# Designing a minibinder against a MarR-type helix-turn-helix protein

A methionine, paired with another right beside it in a helix, gives this binding site its character: a greasy patch with charged side chains around it. The target is an HTH MarR-type domain-containing protein from Actinomycetes, and the binder is a 72-residue helical miniprotein.

Target sequence: MADTPYAPSRIRALPSWLLGRAAARGHRLVADALAAEGMRMMHHAVLSAVGELGPVSQAELGRTLRIDPKDMVAIVNDLQRDGLVTRTPDPRDRRKNAVEISADGRRRLRRTQQLGDEANAELTADLTPAEREQLVALLTRIALPEG

Starting binder: GLEEFLEKLAMKIDFFMRFYGGVDFEYLRELAERFYKEGEITEEQYKEIMKILKVLEEIQKELEGDDKEENQ

The predicted pose of the binder on its target:
Amino acid sequence: MADTPYAPSRIRALPSWLLGRAAARGHRLVADALAAEGMRMMHHAVLSAVGELGPVSQAELGRTLRIDPKDMVAIVNDLQRDGLVTRTPDPRDRRKNAVEISADGRRRLRRTQQLGDEANAELTADLTPAEREQLVALLTRIALPEG
Amino acid sequence: GLEEFLEKLAMKIDFFMRFYGGVDFEYLRELAERFYKEGEITEEQYKEIMKILKVLEEIQKELEGDDKEENQ
Repeated sequence: MADTPYAPSRIRALPSWLLGRAAARGHRLVADALAAEGMRMMHHAVLSAVGELGPVSQAELGRTLRIDPKDMVAIVNDLQRDGLVTRTPDPRDRRKNAVEISADGRRRLRRTQQLGDEANAELTADLTPAEREQLVALLTRIALPEG
Repeated sequence: GLEEFLEKLAMKIDFFMRFYGGVDFEYLRELAERFYKEGEITEEQYKEIMKILKVLEEIQKELEGDDKEENQ
């Protein structure tokens, strides 16, 4: 069903409804940006984690990201094939592999971050810079309470 | 088996929703294909799973794209 015949305007004015709508738009724009770079979401997440945590074992990556071992092996293999990471035996246990981001991998991350920034600029294109800054501050208070 | 497939599917949906707010359905179809090729699910189960994933993908696209307006 593409549409409902009727929905109250009060529902469309709720912050929770508006936030859901904005999030869906943002996801589409970011997903399109990653696809334009030929980067799948799981590969992007793993590459980002390797860049932040590396040198790091595949087992630790899997636990941190909650990605099962078979997927992690396949993803790291793909990233290595594309020259974005390297694998070396762990000096302390040669049965383990340490994964490390390559220079090409880091350049790819910077490029995908730039595209993500551009997607979010598009998402907020109808806002002034001041309104965007206020939006981020308000969303941070709502989404990331000090708990 | 089918139970293991569903568990892994749920883990991947959880991952996609946590990190991206949306699901890469091609990745989920690849999971189904892998389980079918490995003999873990039957052909009948595989076909039903693929039908369900298609419906879910279309729902996600409606949520993301239908309200980009009347660009149609």

The structures and outcomes here are all computed, and none has been checked by experiment.

At the start, the binder's first helix lays Phe15, Phe16, Phe19 and Tyr20 against the target's Met41, Met42 and their nonpolar neighbours. Its second helix reaches the target's Arg40 and Asp71, and the end of its third lies near the target's His27 and Arg28. Every mutation is made in the binder, on the best design so far, and judged against that design.

## 1. L63F and E64R

With L63F and E64R, the modelled interface is essentially unchanged. At the end of the third helix, Phe63 keeps a backbone hydrogen bond to the target's Arg21 and adds packing on its Ala24. Arg64 gives up the glutamate's hydrogen bond to target His27 and salt bridge with target Arg28. The binder's Asp66 now pairs with Arg28, which may compensate. The starting design stays.

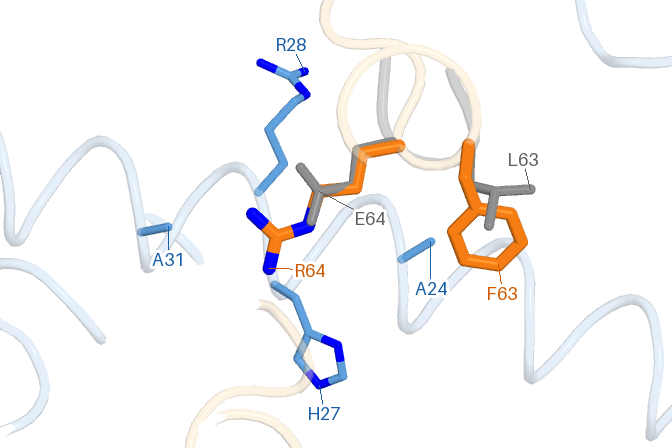
E64R and L63F near target Ala24, His27, Arg28 and Ala31, with old side chains gray, new ones orange and target residues blue. These views use one predicted model apiece and draw its polar contacts as dashes; the discussion ignores those that don't recur across predictions.

## 2. K61E

K61E comes out level in the prediction and is not kept. Lys61, in the third helix, has no stable contact with the target. Glutamate could complement the target's Arg28, but it only grazes that residue.

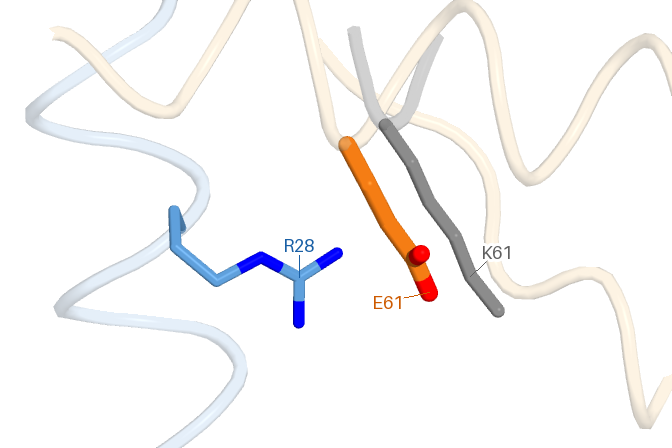
K61E beside the target's Arg28.

## 3. R18M and E64V

R18M with E64V is expected to be a weaker binder, and both mutations are dropped. Arg18, in the first helix, rests on the target's Arg66 despite their like charges, while Glu64 bonds to target His27 and Arg28. The mutant cannot be placed reliably on the target, so its contacts are unknown and neither mutation can be singled out.

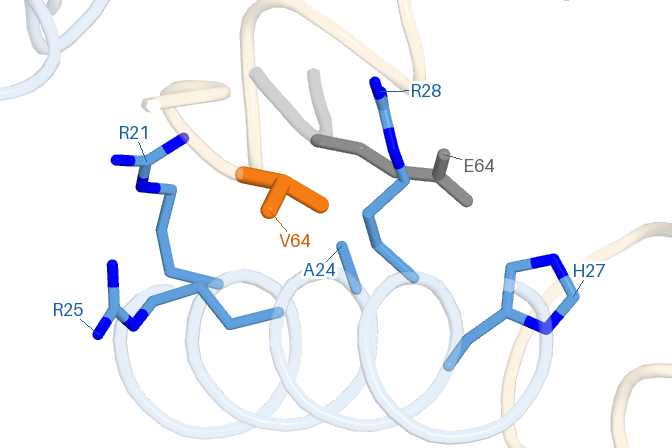
E64V with target Arg21, Ala24, Arg25, His27 and Arg28.

## 4. A10K and E64Q

After A10K and E64Q, the modelled interface improves, and this becomes the best design so far. Position 10, in the first helix, has no lasting target contact before or after. Gln64 still lies against target Ala24 and Arg28, but loses the salt bridge and the contact with target His27. The contacts do not explain the gain, and the credit cannot be divided.

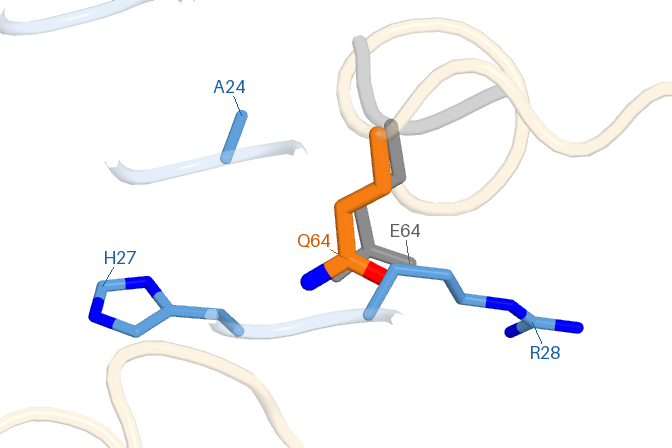
E64Q with target Ala24, His27 and Arg28.

## 5. Y20T

Y20T makes the modelled interaction weaker and is set aside. Tyr20, at the end of the first helix, packs against target Leu34, Met41 and Ala45, and hydrogen-bonds to His44 and to the backbone of Met41 and Ala45. Threonine retains only the Met41 packing and adds a backbone bond to target His27. Other contacts rearrange, and the salt bridges from binder Lys12 to target Asp68 and from binder Asp24 to target Arg40 disappear. The pocket probably needs tyrosine's reach and its combination of ring and hydroxyl.

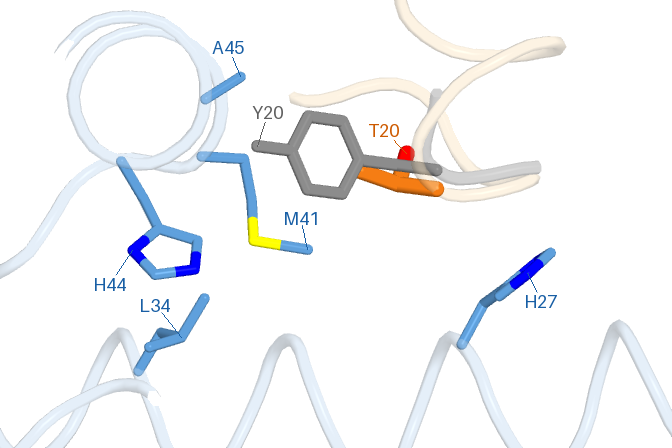
Y20T among target His27, Leu34, Met41, His44 and Ala45.

## 6. K61N

K61N makes no appreciable difference to the prediction and is not adopted. Lysine and asparagine both merely brush the target's Arg28, so removing a positive charge here seems to matter little.

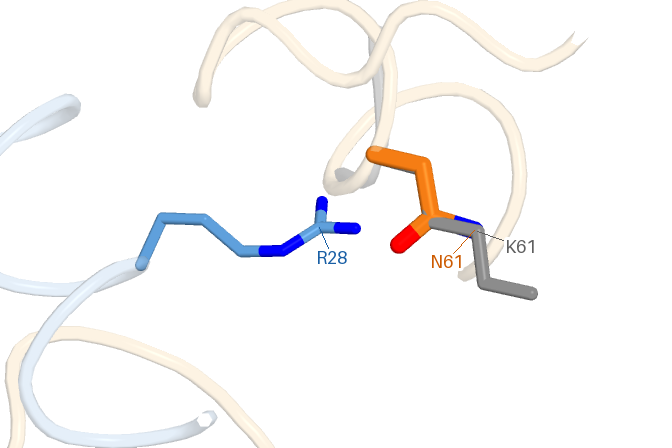
K61N next to the target's Arg28.

## 7. D66N

D66N leaves the modelled interaction about as strong as before. Asp66, in the binder's tail, lies against the target's Arg28 and forms a salt bridge, whereas neutral asparagine holds no steady contact. An ion pair on a presumably mobile tail may be worth little. Asp66 stays.

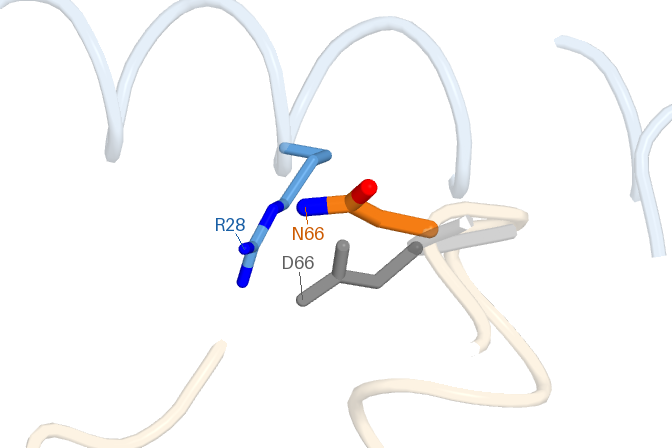
D66N and the target's Arg28.

## 8. E38D

E38D comes out neither ahead nor behind in the prediction, so Glu38 remains. This second-helix position only skims the target's Lys70, and the shorter acid keeps both the charge and the marginal contact.

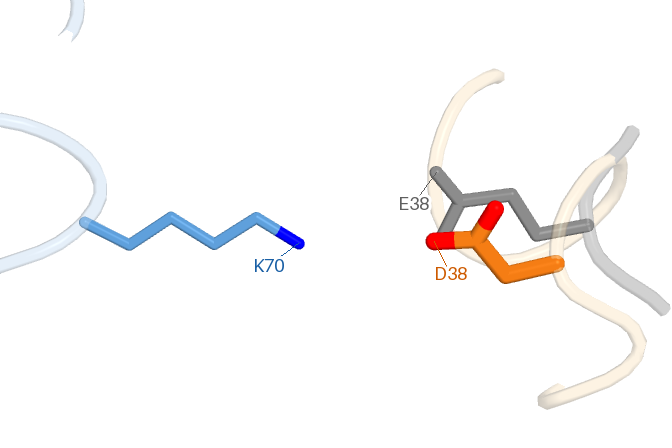
E38D near the target's Lys70.

## 9. F19M

F19M is expected to be a stronger binder and becomes the best design so far. Phe19, in the first helix, presses on target Leu65, while methionine only lightly touches Leu65 and Ala45. Packing of binder Met11 on target Asp68 and of binder Tyr27 on target Arg40 is also lost. The gain belongs to this mutation, yet the contacts do not account for it. A flexible nonpolar chain may let its aromatic neighbours settle more comfortably.

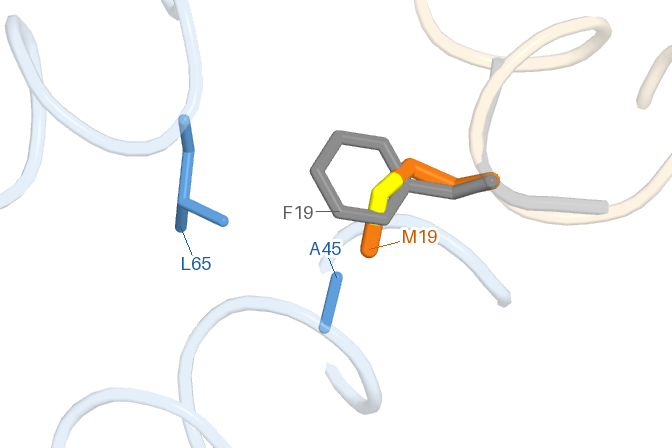
F19M with target Ala45 and Leu65.

## 10. F15W and D24V

With F15W and D24V, the modelled interface deteriorates sharply, and neither is kept. Trp15 retains the phenylalanine's packing on target Met42, Ala45 and Ile67 and adds a hydrogen bond to the backbone of target Leu65. Val24, in the loop after the first helix, trades a salt bridge with target Arg40 for packing on Met41. The binder shifts: Tyr27 gains contacts, but Tyr20 loses target Leu34 and His44, and Lys12 loses target Asp68. Either the larger ring or the missing salt bridge could be responsible.

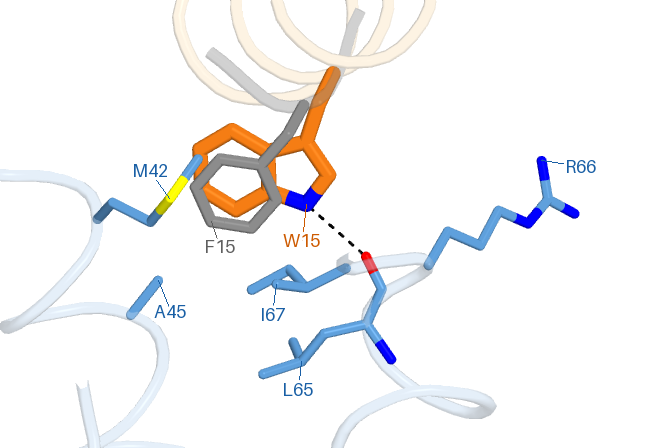
F15W among target Met42, Ala45, Leu65, Arg66 and Ile67.

## 11. E7K and L63M

E7K and L63M have no clear effect on the modelled interface and are not carried forward. Position 7, in the first helix, stays clear of the target with either charge. Methionine at 63, like leucine, makes only glancing contact with target Arg21 and Ala24.

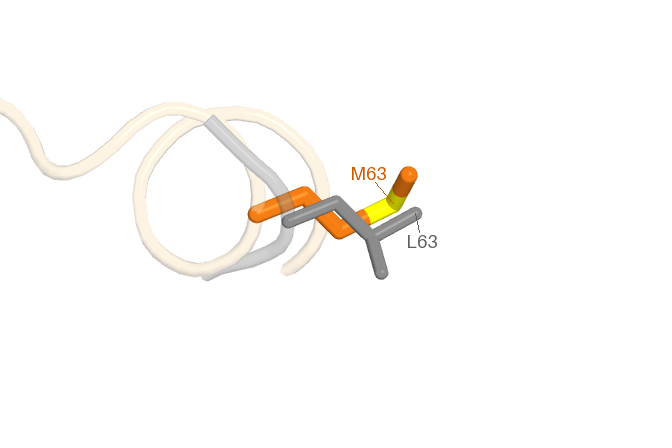
L63M, with no target residue close enough to be drawn.

## 12. F16Q and E69D

F16Q with E69D comes out behind in the prediction and is discarded. Phe16 covers the target's Met41 and Met42, but glutamine reaches only Met42. Binder Lys12 also loses its salt bridge with target Asp68, and binder Arg18 leaves target Arg66. Since tail position 69 has no stable contact either way, the likelier cause is a polar amide replacing a ring on the methionine patch, though this is not isolated.

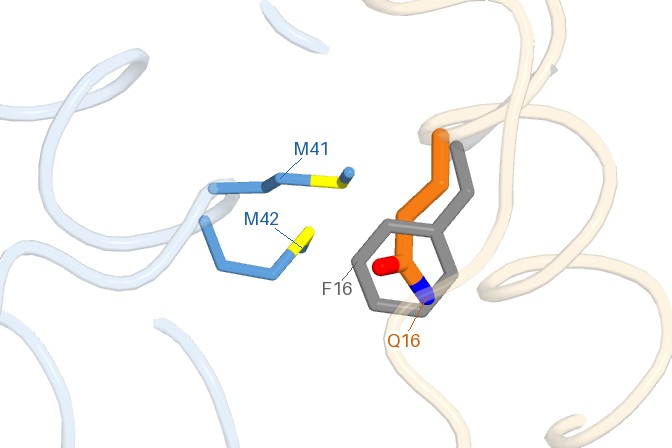
F16Q against target Met41 and Met42.

## 13. Q72A

The prediction is about the same with Q72A, which is not retained. The binder's last residue has no persistent target contact in either form. Binder Met11 regains its packing on target Asp68, without evident benefit.

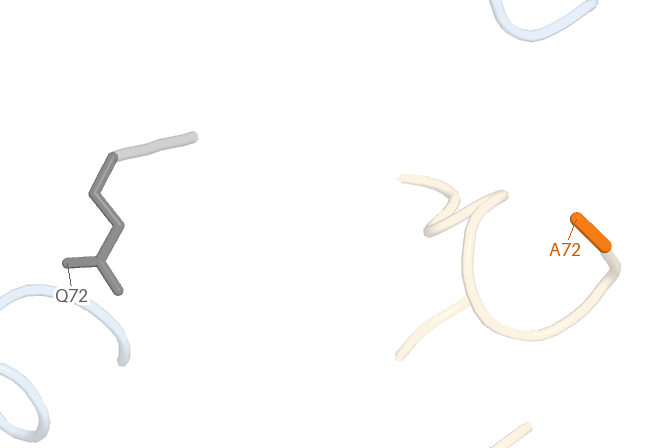
Q72A, with the old binder laid onto the new pose and no target residue close enough to be drawn.

## 14. Y27L and Q72L

Under Y27L and Q72L, the modelled interaction gets weaker, so both are dropped. Tyr27, in the second helix, rests on target Met42, and leucine contacts both Met42 and Arg40. Leu72 stays away from the target. Binder Met11 gains packing on target Asp68, while binder Lys12 loses its salt bridge there. The neutral Q72A result hints that position 27 is responsible, but the contacts offer no clear reason.

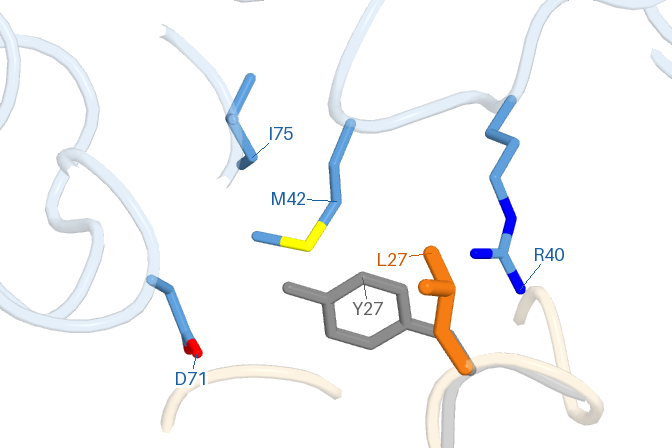
Y27L with target Arg40, Met42, Asp71 and Ile75.

## 15. R18D and Y20I

R18D and Y20I put the design far behind in the prediction, and it is discarded. No dependable binding pose emerges. Aspartate might seem a good partner for the target's Arg66, but it is much shorter than the arginine that lay against it. Isoleucine cannot supply Tyr20's side-chain hydrogen bonds. That loss would fit the Y20T result, although either mutation may contribute.

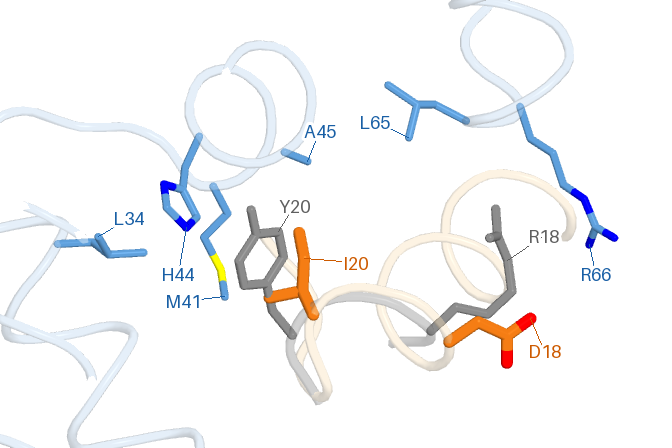
Y20I and R18D with target Leu34, Met41, His44, Ala45, Leu65 and Arg66.

## 16. F15M and Y20W

F15M with Y20W is expected to be a much weaker binder and is not kept. Its placement on the target is too uncertain to give contacts. Methionine removes the ring that sat on target Met42, Ala45 and Ile67, and tryptophan brings a bulkier ring without a hydroxyl to the pocket by target His44. Both positions may need a particular shape, but their effects cannot be separated.

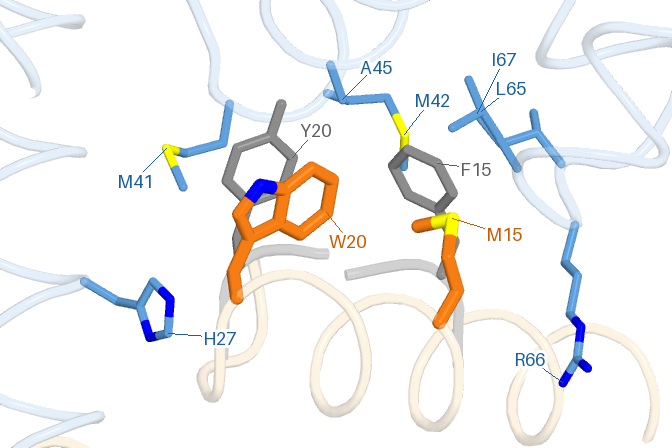
Y20W and F15M with target His27, Met41, Met42, Ala45, Leu65, Arg66 and Ile67.

## 17. Y27S and K61N

With Y27S and K61N, the modelled interaction gets stronger, making this the best design so far. Ser27 gives up the tyrosine's packing on target Met42 and only grazes Met42 and Arg40. Asn61 now hydrogen-bonds to target Arg28. Binder Lys8 and Met11 settle against target Asp68 as Lys12 loses its salt bridge there. K61N alone was neutral in an earlier background, so the gain may come from serine or from the combination. A small polar residue may suit this spot beside Arg40 better than tyrosine or leucine.

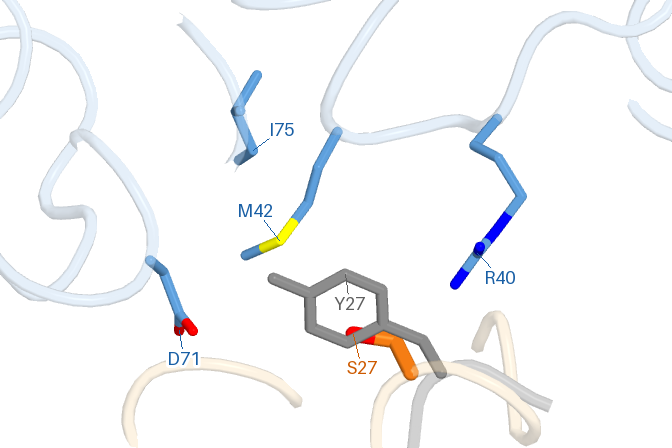
Y27S with target Arg40, Met42, Asp71 and Ile75.

## 18. R18Y and D66Y

The modelled interface deteriorates with R18Y and D66Y, and neither is adopted. Arg18 lies along target Arg66 and hydrogen-bonds to the backbone of target Leu65, while Tyr18 makes no lasting contact. Binder Tyr66 swaps a salt bridge with target Arg28 for packing. Because D66N lost that bridge harmlessly, Arg18 is the likelier loss, though the added bulk at 66 could also matter.

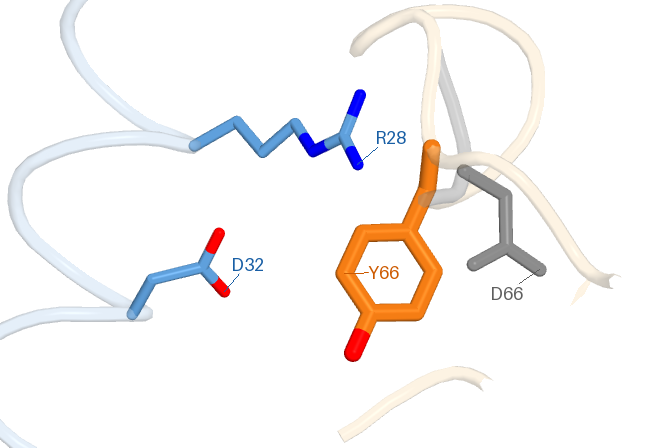
D66Y near target Arg28 and Asp32.

## The final design

The best design overall is design 17, which carries A10K, F19M, Y27S, K61N and E64Q. It comes out far ahead of the start in the prediction, with a confidently modelled interface.

Final binder: GLEEFLEKLKMKIDFFMRMYGGVDFESLRELAERFYKEGEITEEQYKEIMKILKVLEEIQNELQGDDKEENQ

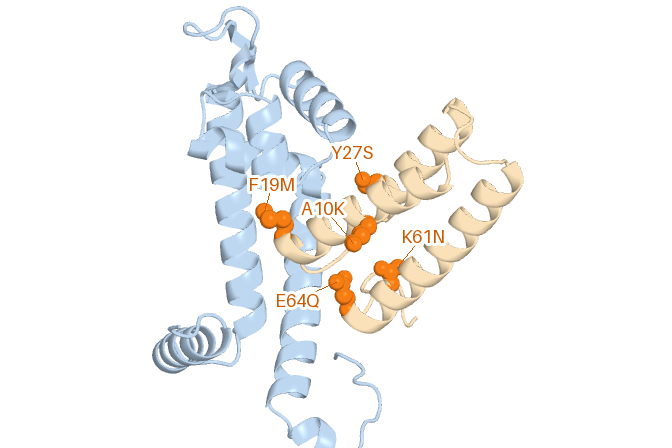
The final complex, with the target pale blue, the binder pale orange and side chains that differ from the start as orange spheres.

## What this target wants

The predictions favor an aromatic core on the binder's first helix. Tyr20 fills the pocket lined by target Leu34, Met41, His44 and Ala45, supplying both packing and hydrogen bonds. Phe15 and Phe16 cover the target's methionines, with Phe15 extending to Ala45 and Ile67. Every design that alters one of these falls behind, though only position 20 is tested alone. The same holds for Arg18, always changed alongside another residue, despite its like-charged neighbour, target Arg66.

Beside the core, the predictions prefer flexible methionine to phenylalanine at 19. They also favor small, polar Ser27 together with Asn61, and neutral Gln64 together with Lys10.

Around the rim, complementary charges complete the modelled interface: binder Asp24 and Glu30 meet target Arg40, Lys8 meets target Asp68, and Lys12 and Arg34 meet target Asp71. Most of these pairs are not tested individually, and those near target Arg28 appear dispensable.

The changes to avoid, on these predictions, are shrinking Tyr20, reshaping the core rings, making position 16 polar and replacing Arg18 merely to relieve apparent repulsion. Extra contacts are no guarantee of a better modelled interface, and conservative swaps at the edge or in the tail achieve little.